User: The target is a putative exodeoxyribonuclease 8 PDDEXK-like domain-containing protein, paired with a 76-residue minibinder.

Target: MKTVKETVWNGQQIVEPGIYAGVPIETYHHDVDLLDSFGISSSGIRQVDDRPSAYWVHSPYNPERIERDATEALNFGKAAHHLLLGESGFAQHFAVRPASIAGKPWQGNRTECKDWMADQAKAGRTVILPSQIDDIRRMRDSLAAHPIVQAGALNGRIERSMFAKFDDIWMKARPDVIPNDGGDFVDLKTAASVDDDSLSKTIFSSGYHVQGAVVRMVWRELGLPFGSFVLAFLEKSAPYEVRFFEVRAQDLDLGERQARAALQTVKECRKQGVWPGYDGFHPSVLNIDIPQWARTRTETTLAAKEAA

Starting binder: SREEILEEMKKQLKELEEEAKRRGDNSEFTRQRLTAMEILIRLAKKHLKNGDNKMADISFEAFNLFKKELEESFKQ

The predicted pose of the binder on its target:
């Protein structure tokens, strides 16, 4: 099998489908001029699949967009991805909050601490805590010790972006690792809980099967044979367990149907200039039912009270 | 040969999948090991194709680790 070809990005607008090295992640997500026409990532597709307004409210194409608030959880996930994948340029994108400044312990109300935070914000750096670095280090140790990782499951190229056109819409994918040969992908996810029930809910609610489907769609559109999509969940607190789950082909097929329907929705939204909510293009008043489990539980509780 | 080892691994995985079915075993422990063994067969196949015998041997060893754990669980 031939090594998958890639292009080193030259800083110019991308007009050819392909795999590109060197597209900065902020450019990948936010630069409306990166591609020669409208482009959407798997996260955007998943938002459209939920409802078009959830995508549009934060879309880089929306001049009236509302900026997302930075959260400690979001910042942790960014840092974990960067460090666990071994991406370059940590100090350009992140700063570890010092335990002390000017000879005194950190206190957020101190001028020196406020100035330090302002400097990081000015530089566009994400601030993370020393304890978060310690957690990521332990997660890295657990990941590296896993027999599947030792057998080369994460072998490949990082910091790569893939672009392919579906009709007149670019689809973008940035898998954690581009395999050196074949089409077997492993994607790292941090998780607070790694038990089966929590992960099953997370996979569906986060649309990770749709993410895998978008990766497969773009990969195949580039003329490359797809193999598999595997999720590696890394517990972000002790005992830092690592668990591997392969998304079944039938679930990737479902995700592809969702992604293709979402692409059609994107086409219609762009044509009309309207990105509707859950009620769609023709809002109305709808009936709603109490879930059966809630009705049953309530009836049981009432029966007990009424018998007393 | 390493190719013979790979074919034996495929046979062993199929046998353990069938044993799990016979037992009605849908536990997390069993599913995880069967999936891990399948992934390791794919990795071993890639390593052999690429002539990386060291990594192929690592994949065989990892496969046998999960196989042994699953076989021990079936004895209980």
């Amino acid at each position: 099998m031939k090594t998958v070809k890639e292009t080193v990005w030259n800083g110019q607008q991308i007009v050819e489908p392909g795999i590109y090295a060197g597209v900065p992640i902020e450019t990948y997500h936010h630069d409306v001029d990166l591609l020669d026409s409208f482009g959407i990532s798997s996260s955007g597709i998943r938002q459209v699949d939920d409802r078009p307004s959830a995508y549009w409210v934060h879309s880089p194409y929306n001049p009236e967009r509302i900026e997302r608030d930075a959260t400690e959880a979001l910042n942790f996930g960014k840092a974990a991805h960067h460090l666990l994948l071994g991406e370059s340029g940590f100090a350009q994108h992140f700063a570890v909050r010092p335990a002390s400044i000017a000879g005194k312990p950190w206190q957020g109300n101190r001028t020196e601490c406020k100035d330090w935070m302002a400097d990081q914000a000015k530089a566009g750096r994400t601030v993370i805590l020393p304890s978060q670095i310690d957690d990521i280090r332990r997660m890295r140790d657990s990941l590296a010790a896993h027999p599947i990782v030792q057998a080369g499951a994460l072998n490949g190229r990082i910091e790569r972006s893939m672009f392919a056109k579906f009709d007149d819409i670019w689809m973008k994918a940035r898998p954690d690792v581009i395999p050196n040969d074949g089409g077997d992908f492993v994607d790292l996810k941090t998780a607070a809980s790694v038990d089966d029930d929590s992960l099953s809910k997370t996979i569906f609610s986060s649309g990770y099967h749709v993410q895998g489907a978008v990766v497969r769609m773009v990969w195949r559109e580039l003329g490359l044979p797809f193999g598999s999509f595997v999720l590696a969940f890394l517990e972000k607190s002790a005992p830092y367990e690592v668990r591997f789950f392969e998304v079944r082909a039938q679930d990737l097929d479902l995700g592809e149907r969702q992604a293709r329907a979402a692409l059609q929705t994107v086409k219609e939204c762009r044509k009309q200039g309207v990105w509707p909510g859950y009620d769609g293009f023709h809002p109305s008043v709808l009936n709603i039912d109490i879930p059966q489990w809630a009705r049953t539980r309530t009836e049981t509780t009432l029966a007990a009270k009424e018998a007393a | 040969s390493r190719e013979e080892i790979l074919e034996e691994m495929k046979k062993q995985l199929k046998e353990l999948e069938e044993e799990a079915k016979r037992r009605g075993d849908n536990s997390e422990f069993t599913r995880q090991r069967l999936t891990a063994m399948e992934i390791l067969i794919r990795l071993a196949k890639k390593h052999l194709k690429n002539g990386d015998n060291k990594m192929a041997d690592i994949s065989f060893e990892a496969f046998n680790l999960f196989k042994k754990e699953l076989e021990e669980s079936f004895k209980q």

Where is the site?

Expert: The binder's second and third helices cover a largely nonpolar target stretch from Pro147 to Ala153, with Val230 nearby. Charged residues border it, including Asp181, Asp184, Asp196, Arg243 and Glu246. Here, residues numbered above 76 are the target's, and the rest are the binder's. All structures and binding effects are computed rather than measured, and may be mistaken.

User: Binder Ile39, in the second helix, rests against target Ile148 and Val230. Is the I39V mutant predicted to bind better than the starting design?

Expert: No, it is predicted to be far worse, with no reliable binding pose. Valine is one carbon smaller and may leave a gap between those nonpolar side chains.

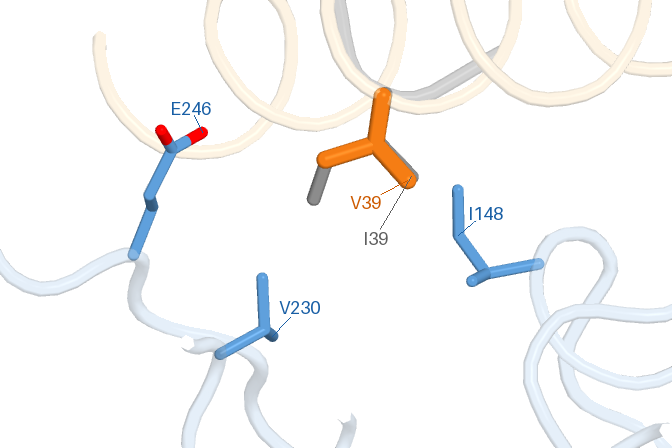
I39V beside Ile148, Val230 and Glu246, with the old side chain gray, the new one orange and target residues blue. Each close-up shows one of several predicted models, with close polar atoms joined by dashes; the text counts only contacts that most of the models share.

User: Glu28 forms a salt bridge with target Arg243 but lies near the like-charged Asp196, while Leu43 touches Ala151 and Ala153. Is binding worse after E28D/L43P?

Expert: Yes, far worse in the prediction, and the pose is uncertain. Proline probably disrupts the second helix, though the two swaps cannot be separated.

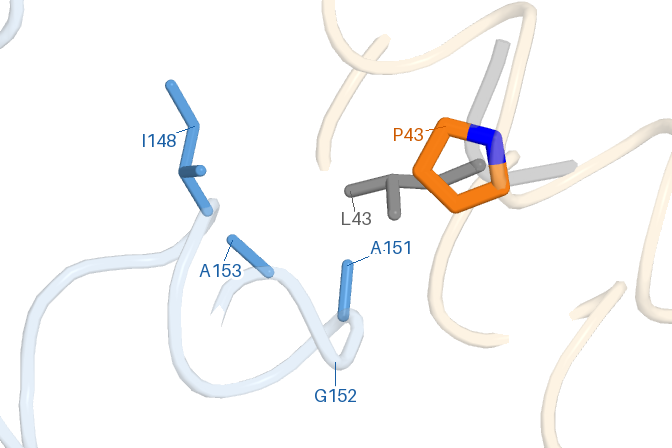
L43P laid onto the earlier pose, near target Ile148, Ala151 and Ala153.

User: E28N/Q32H changes that same glutamate and Gln32, which only grazes target Arg243, Phe244 and Phe245. How would you categorise it?

Expert: As affinity-enhancing in the prediction, so it becomes the current lead. Asn28 hydrogen-bonds to Asp196, while His32 hydrogen-bonds to Asp196 and Arg243 and leans on Phe245. The salt bridges from position 28 to Arg243 and from Arg31 to Asp196 disappear. Less charge repulsion and a closer fit may outweigh those losses, but neither swap can take sole credit.

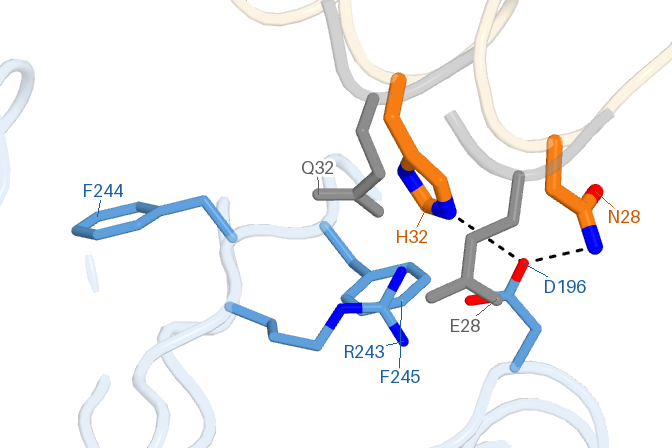
E28N/Q32H with target Asp196, Arg243, Phe244 and Phe245.

User: Leu65 and Phe66, in the third helix, both contact target Pro147. Is L65I/F66L expected to increase affinity?

Expert: No, a large decrease is expected, without a dependable pose. Both stay hydrophobic, so shape probably matters: isoleucine branches nearer the backbone, and leucine lacks phenylalanine's flat ring.

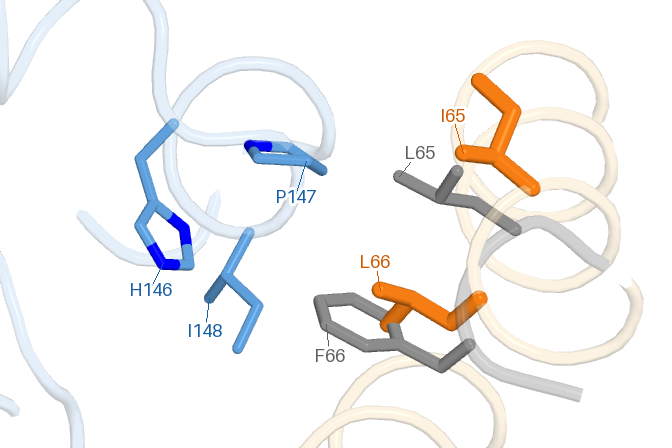
L65I/F66L beside target His146, Pro147 and Ile148.

User: Leu40 sits against target Ile148. Is the L40K mutant predicted to be the better binder?

Expert: No, it is predicted to be much worse, with no clear placement on the target. Burying a charge against a nonpolar side chain is probably costly.

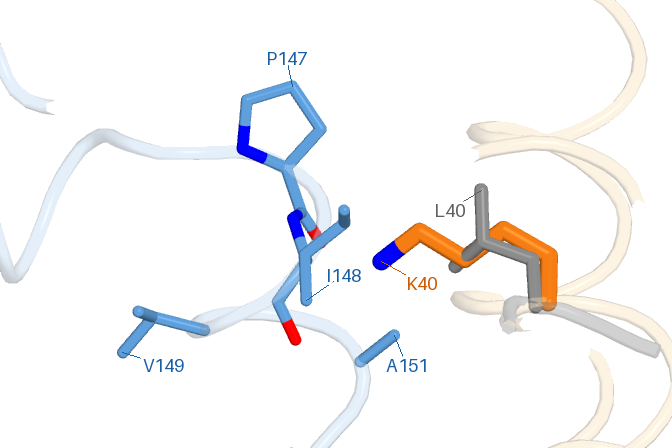
L40K laid onto the earlier pose, near target Pro147, Ile148 and Ala151.

User: Asn50, late in the second helix, hydrogen-bonds to target Asp181. Does N50Q leave binding worse than the current lead's?

Expert: Yes, it is modelled as worse. Gln50 hardly reaches Asp181, and Lys46 loses its packing against Asp184. The amide apparently no longer sits where it can make that hydrogen bond.

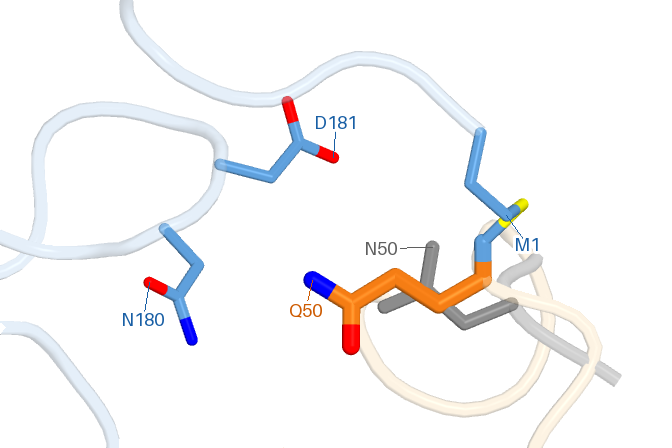
N50Q beside target Asn180 and Asp181.

User: In the current lead, Ile39 touches target Val230, and Leu43 covers Ala151 and Ala153. Which category does I39L/L43A fall into?

Expert: Strongly affinity-reducing, by prediction, and no convincing pose emerges. Alanine may leave a hollow over the target's small residues, and leucine may fit Val230 differently. Either could be responsible.

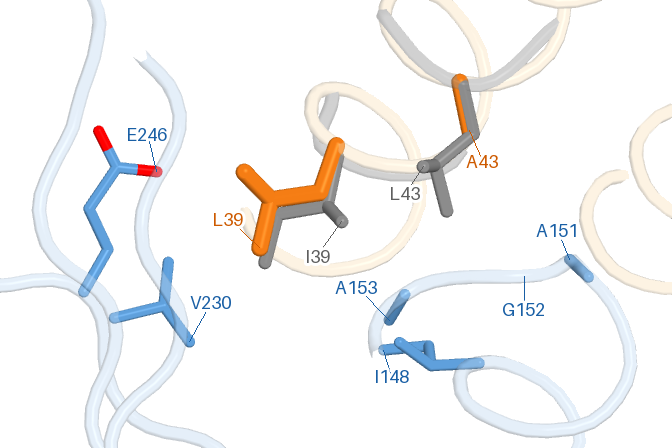
I39L/L43A laid onto the earlier pose, near target Ala151, Ala153 and Val230.

User: Is L43K, changing only the leucine over those target alanines, expected to raise affinity?

Expert: No, a steep fall is expected, and the pose is unresolved. The alanines offer lysine's charge no partner. Together with the proline and alanine mutants, this suggests position 43 needs nonpolar bulk that suits a helix.

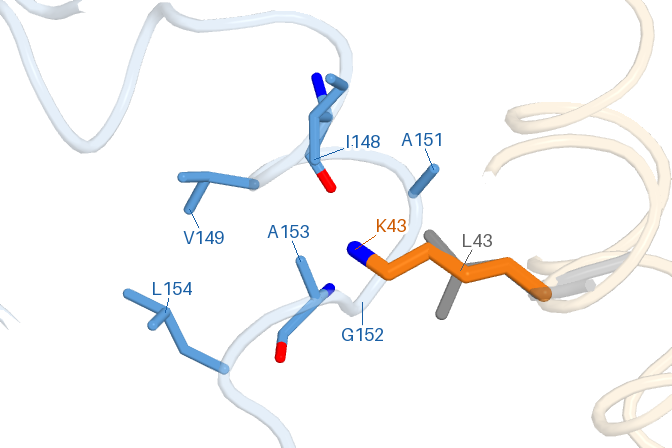
L43K laid onto the earlier pose, near target Ala151, Gly152 and Ala153.

User: Arg42 forms salt bridges with target Asp184 and Glu246 and hydrogen-bonds to Ser228. Lys46 also pairs with Asp184. Is R42Q/K46N predicted to bind better?

Expert: No, it is predicted to be far worse, lacking a trustworthy pose. Neutral amides cannot make salt bridges with this acidic patch, which may explain it, though each swap's share is unknown.

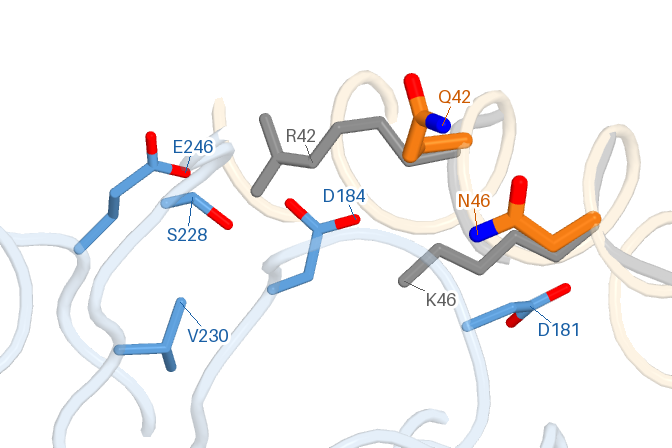
R42Q/K46N laid onto the earlier pose, near target Asp184, Ser228 and Glu246.

User: His32 engages target Asp196, Arg243 and Phe245, and Ala62 in the third helix touches Pro147. Is the binder worse after H32M/A62G?

Expert: Yes, it is computed to bind far worse, with no settled pose. Methionine cannot reproduce histidine's hydrogen bonds, while glycine removes a contacting methyl group and tends to loosen helices. Both could contribute.

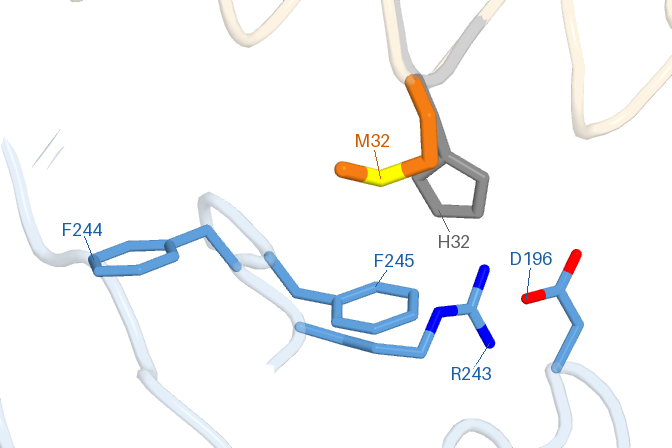
H32M laid onto the earlier pose, near target Asp196, Arg243 and Phe245.

User: R42H/F66M replaces the arginine facing target Asp184, Ser228 and Glu246, and the phenylalanine beside the Pro147 stretch. How would you classify it?

Expert: As sharply affinity-reducing in the prediction, with the pose in doubt. Histidine is shorter than arginine and mostly uncharged, and methionine has no ring. Lost salt bridges, poorer packing or both may be to blame.

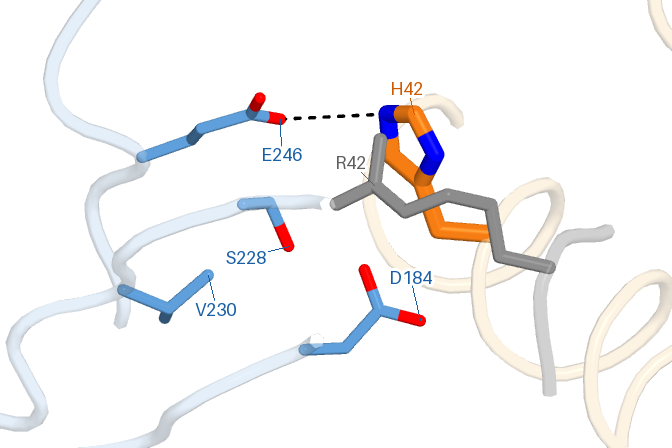
R42H with target Asp184, Ser228, Val230 and Glu246.

User: Lys46 lies against target Asp184 and makes a salt bridge with it. Is K46S expected to increase affinity?

Expert: Yes, an increase is expected, and this mutant becomes the current lead. Ser46 hydrogen-bonds to Asp181 instead, so a small polar group may suit this spot. Since the lysine's charge appears dispensable, suspicion for R42Q/K46N shifts toward losing Arg42, although asparagine could also fit poorly at 46.

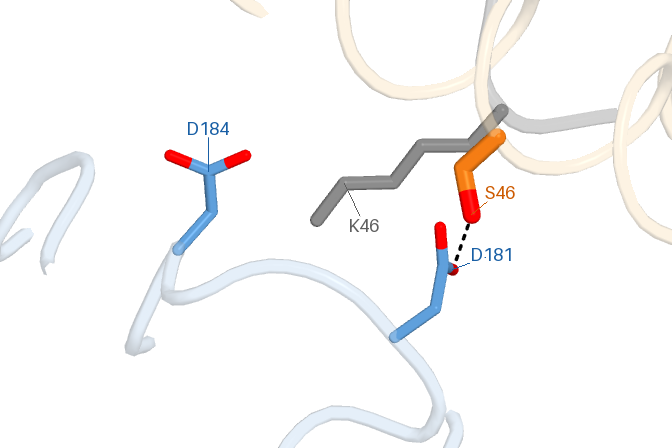
K46S beside target Asp181 and Asp184.

User: Phe29, in the second helix, has no stable target contact, and Asn50 hydrogen-bonds to Asp181. Is F29K/N50R predicted to be the better binder?

Expert: Yes, it is predicted to be better and is now the current lead. Lys29 also makes no lasting contact, while Arg50 lies along target Asn180 and Asp181. Unlike glutamine, arginine brings positive charge to this acidic loop, which may help, although no salt bridge appears. Lys29 could contribute indirectly.

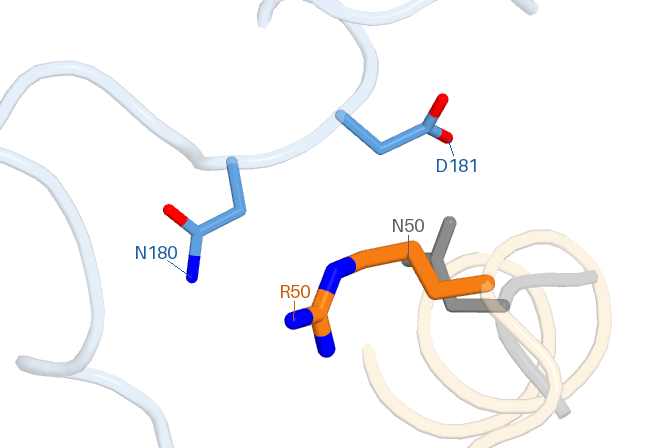
N50R beside target Asn180 and Asp181.

User: Neither Arg31 in the second helix nor Lys67 in the third holds a target contact in the current lead. Is binding worse after R31K/K67R?

Expert: No, predicted binding is about the same, so the current lead stays. Neither new residue engages the target, and both keep their positive charge, which probably explains the tolerance.

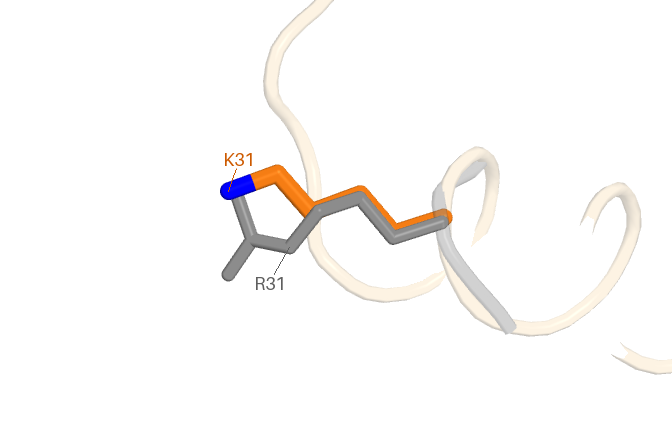
R31K, with no target residue close enough to be drawn.

User: Glu3, in the first helix, makes no persistent target contact, and Phe66 now rests on Ile148. What category fits E3Q/F66Y?

Expert: Affinity-neutral, as predicted, so neither swap is kept. Gln3 stays off the interface, and Tyr66 retains the Ile148 contact. The leucine and methionine mutants were predicted to be far worse, so the ring may matter, but both carried another swap.

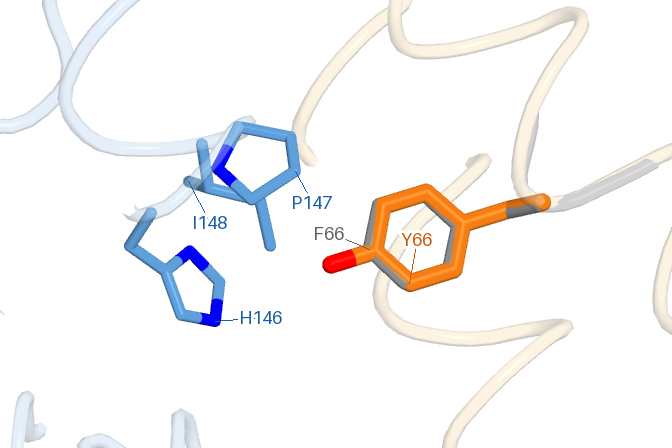
F66Y beside target His146, Pro147 and Ile148.

User: Ser1 at the binder's tip and Ile41 in the second helix lack consistent target contacts. Is S1G/I41V expected to increase affinity?

Expert: No, little change is expected, and the current lead stands. Neither replacement engages the target. Trimming isoleucine to valine seems tolerable here, unlike at position 39, probably because this side chain is outside the interface.

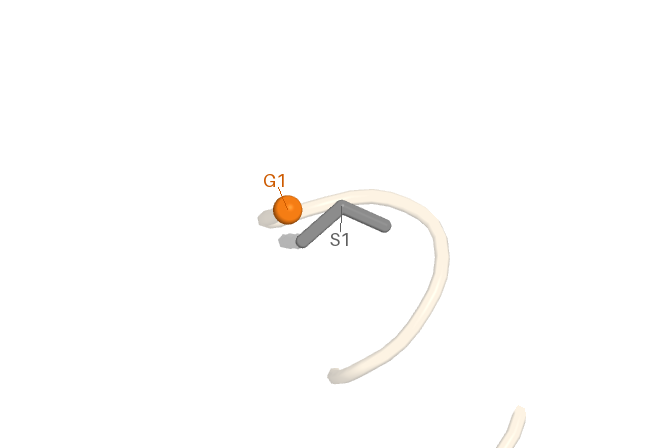
S1G, with no target residue near enough to be drawn.

User: Which design comes out best overall?

Expert: The one carrying E28N/F29K/Q32H/K46S/N50R. It is predicted to bind far better than the start, with a confidently modelled interface.

Final binder: SREEILEEMKKQLKELEEEAKRRGDNSNKTRHRLTAMEILIRLAKSHLKRGDNKMADISFEAFNLFKKELEESFKQ

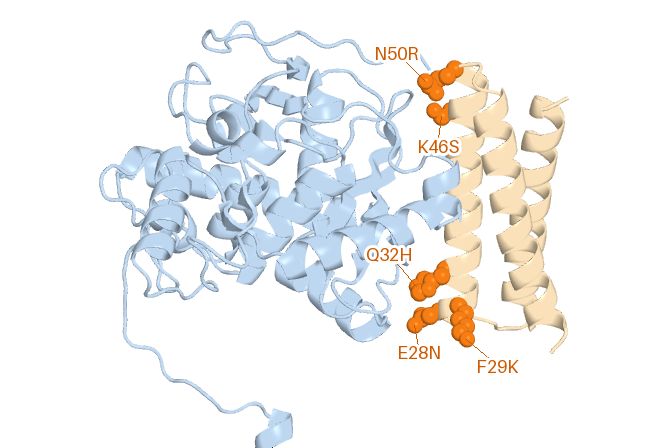
The whole final complex, with the target pale blue, the binder pale orange and side chains that differ from the start as orange spheres.

User: What does this target want from a binder?

Expert: The predictions favor a closely fitted nonpolar center: Ile39 on target Val230, Leu40 on Ile148, and Leu43 over Ala151 to Ala153. The third helix adds Ala62 and Leu65 on Pro147 and an aromatic ring at 66 on Ile148, though the evidence there comes from paired swaps. His47, Met55 and Ile58 also contact Ala151 but are untested.

Around that center, they favor polar partners: Asn28 for target Asp196, His32 for Arg243 and Phe245, and Arg42 for Glu246 and Ser228. Near Asp181 they favor a small Ser46, although its hydrogen bond does not persist in the final model, and Arg50, seen only alongside Lys29.

They argue against lysine at 40 or 43, shrinking Ile39, and glutamine at 50. Less directly, they warn against replacing Arg42 or putting proline or glycine into the contacting helices. Mild swaps away from the interface are predicted to change little.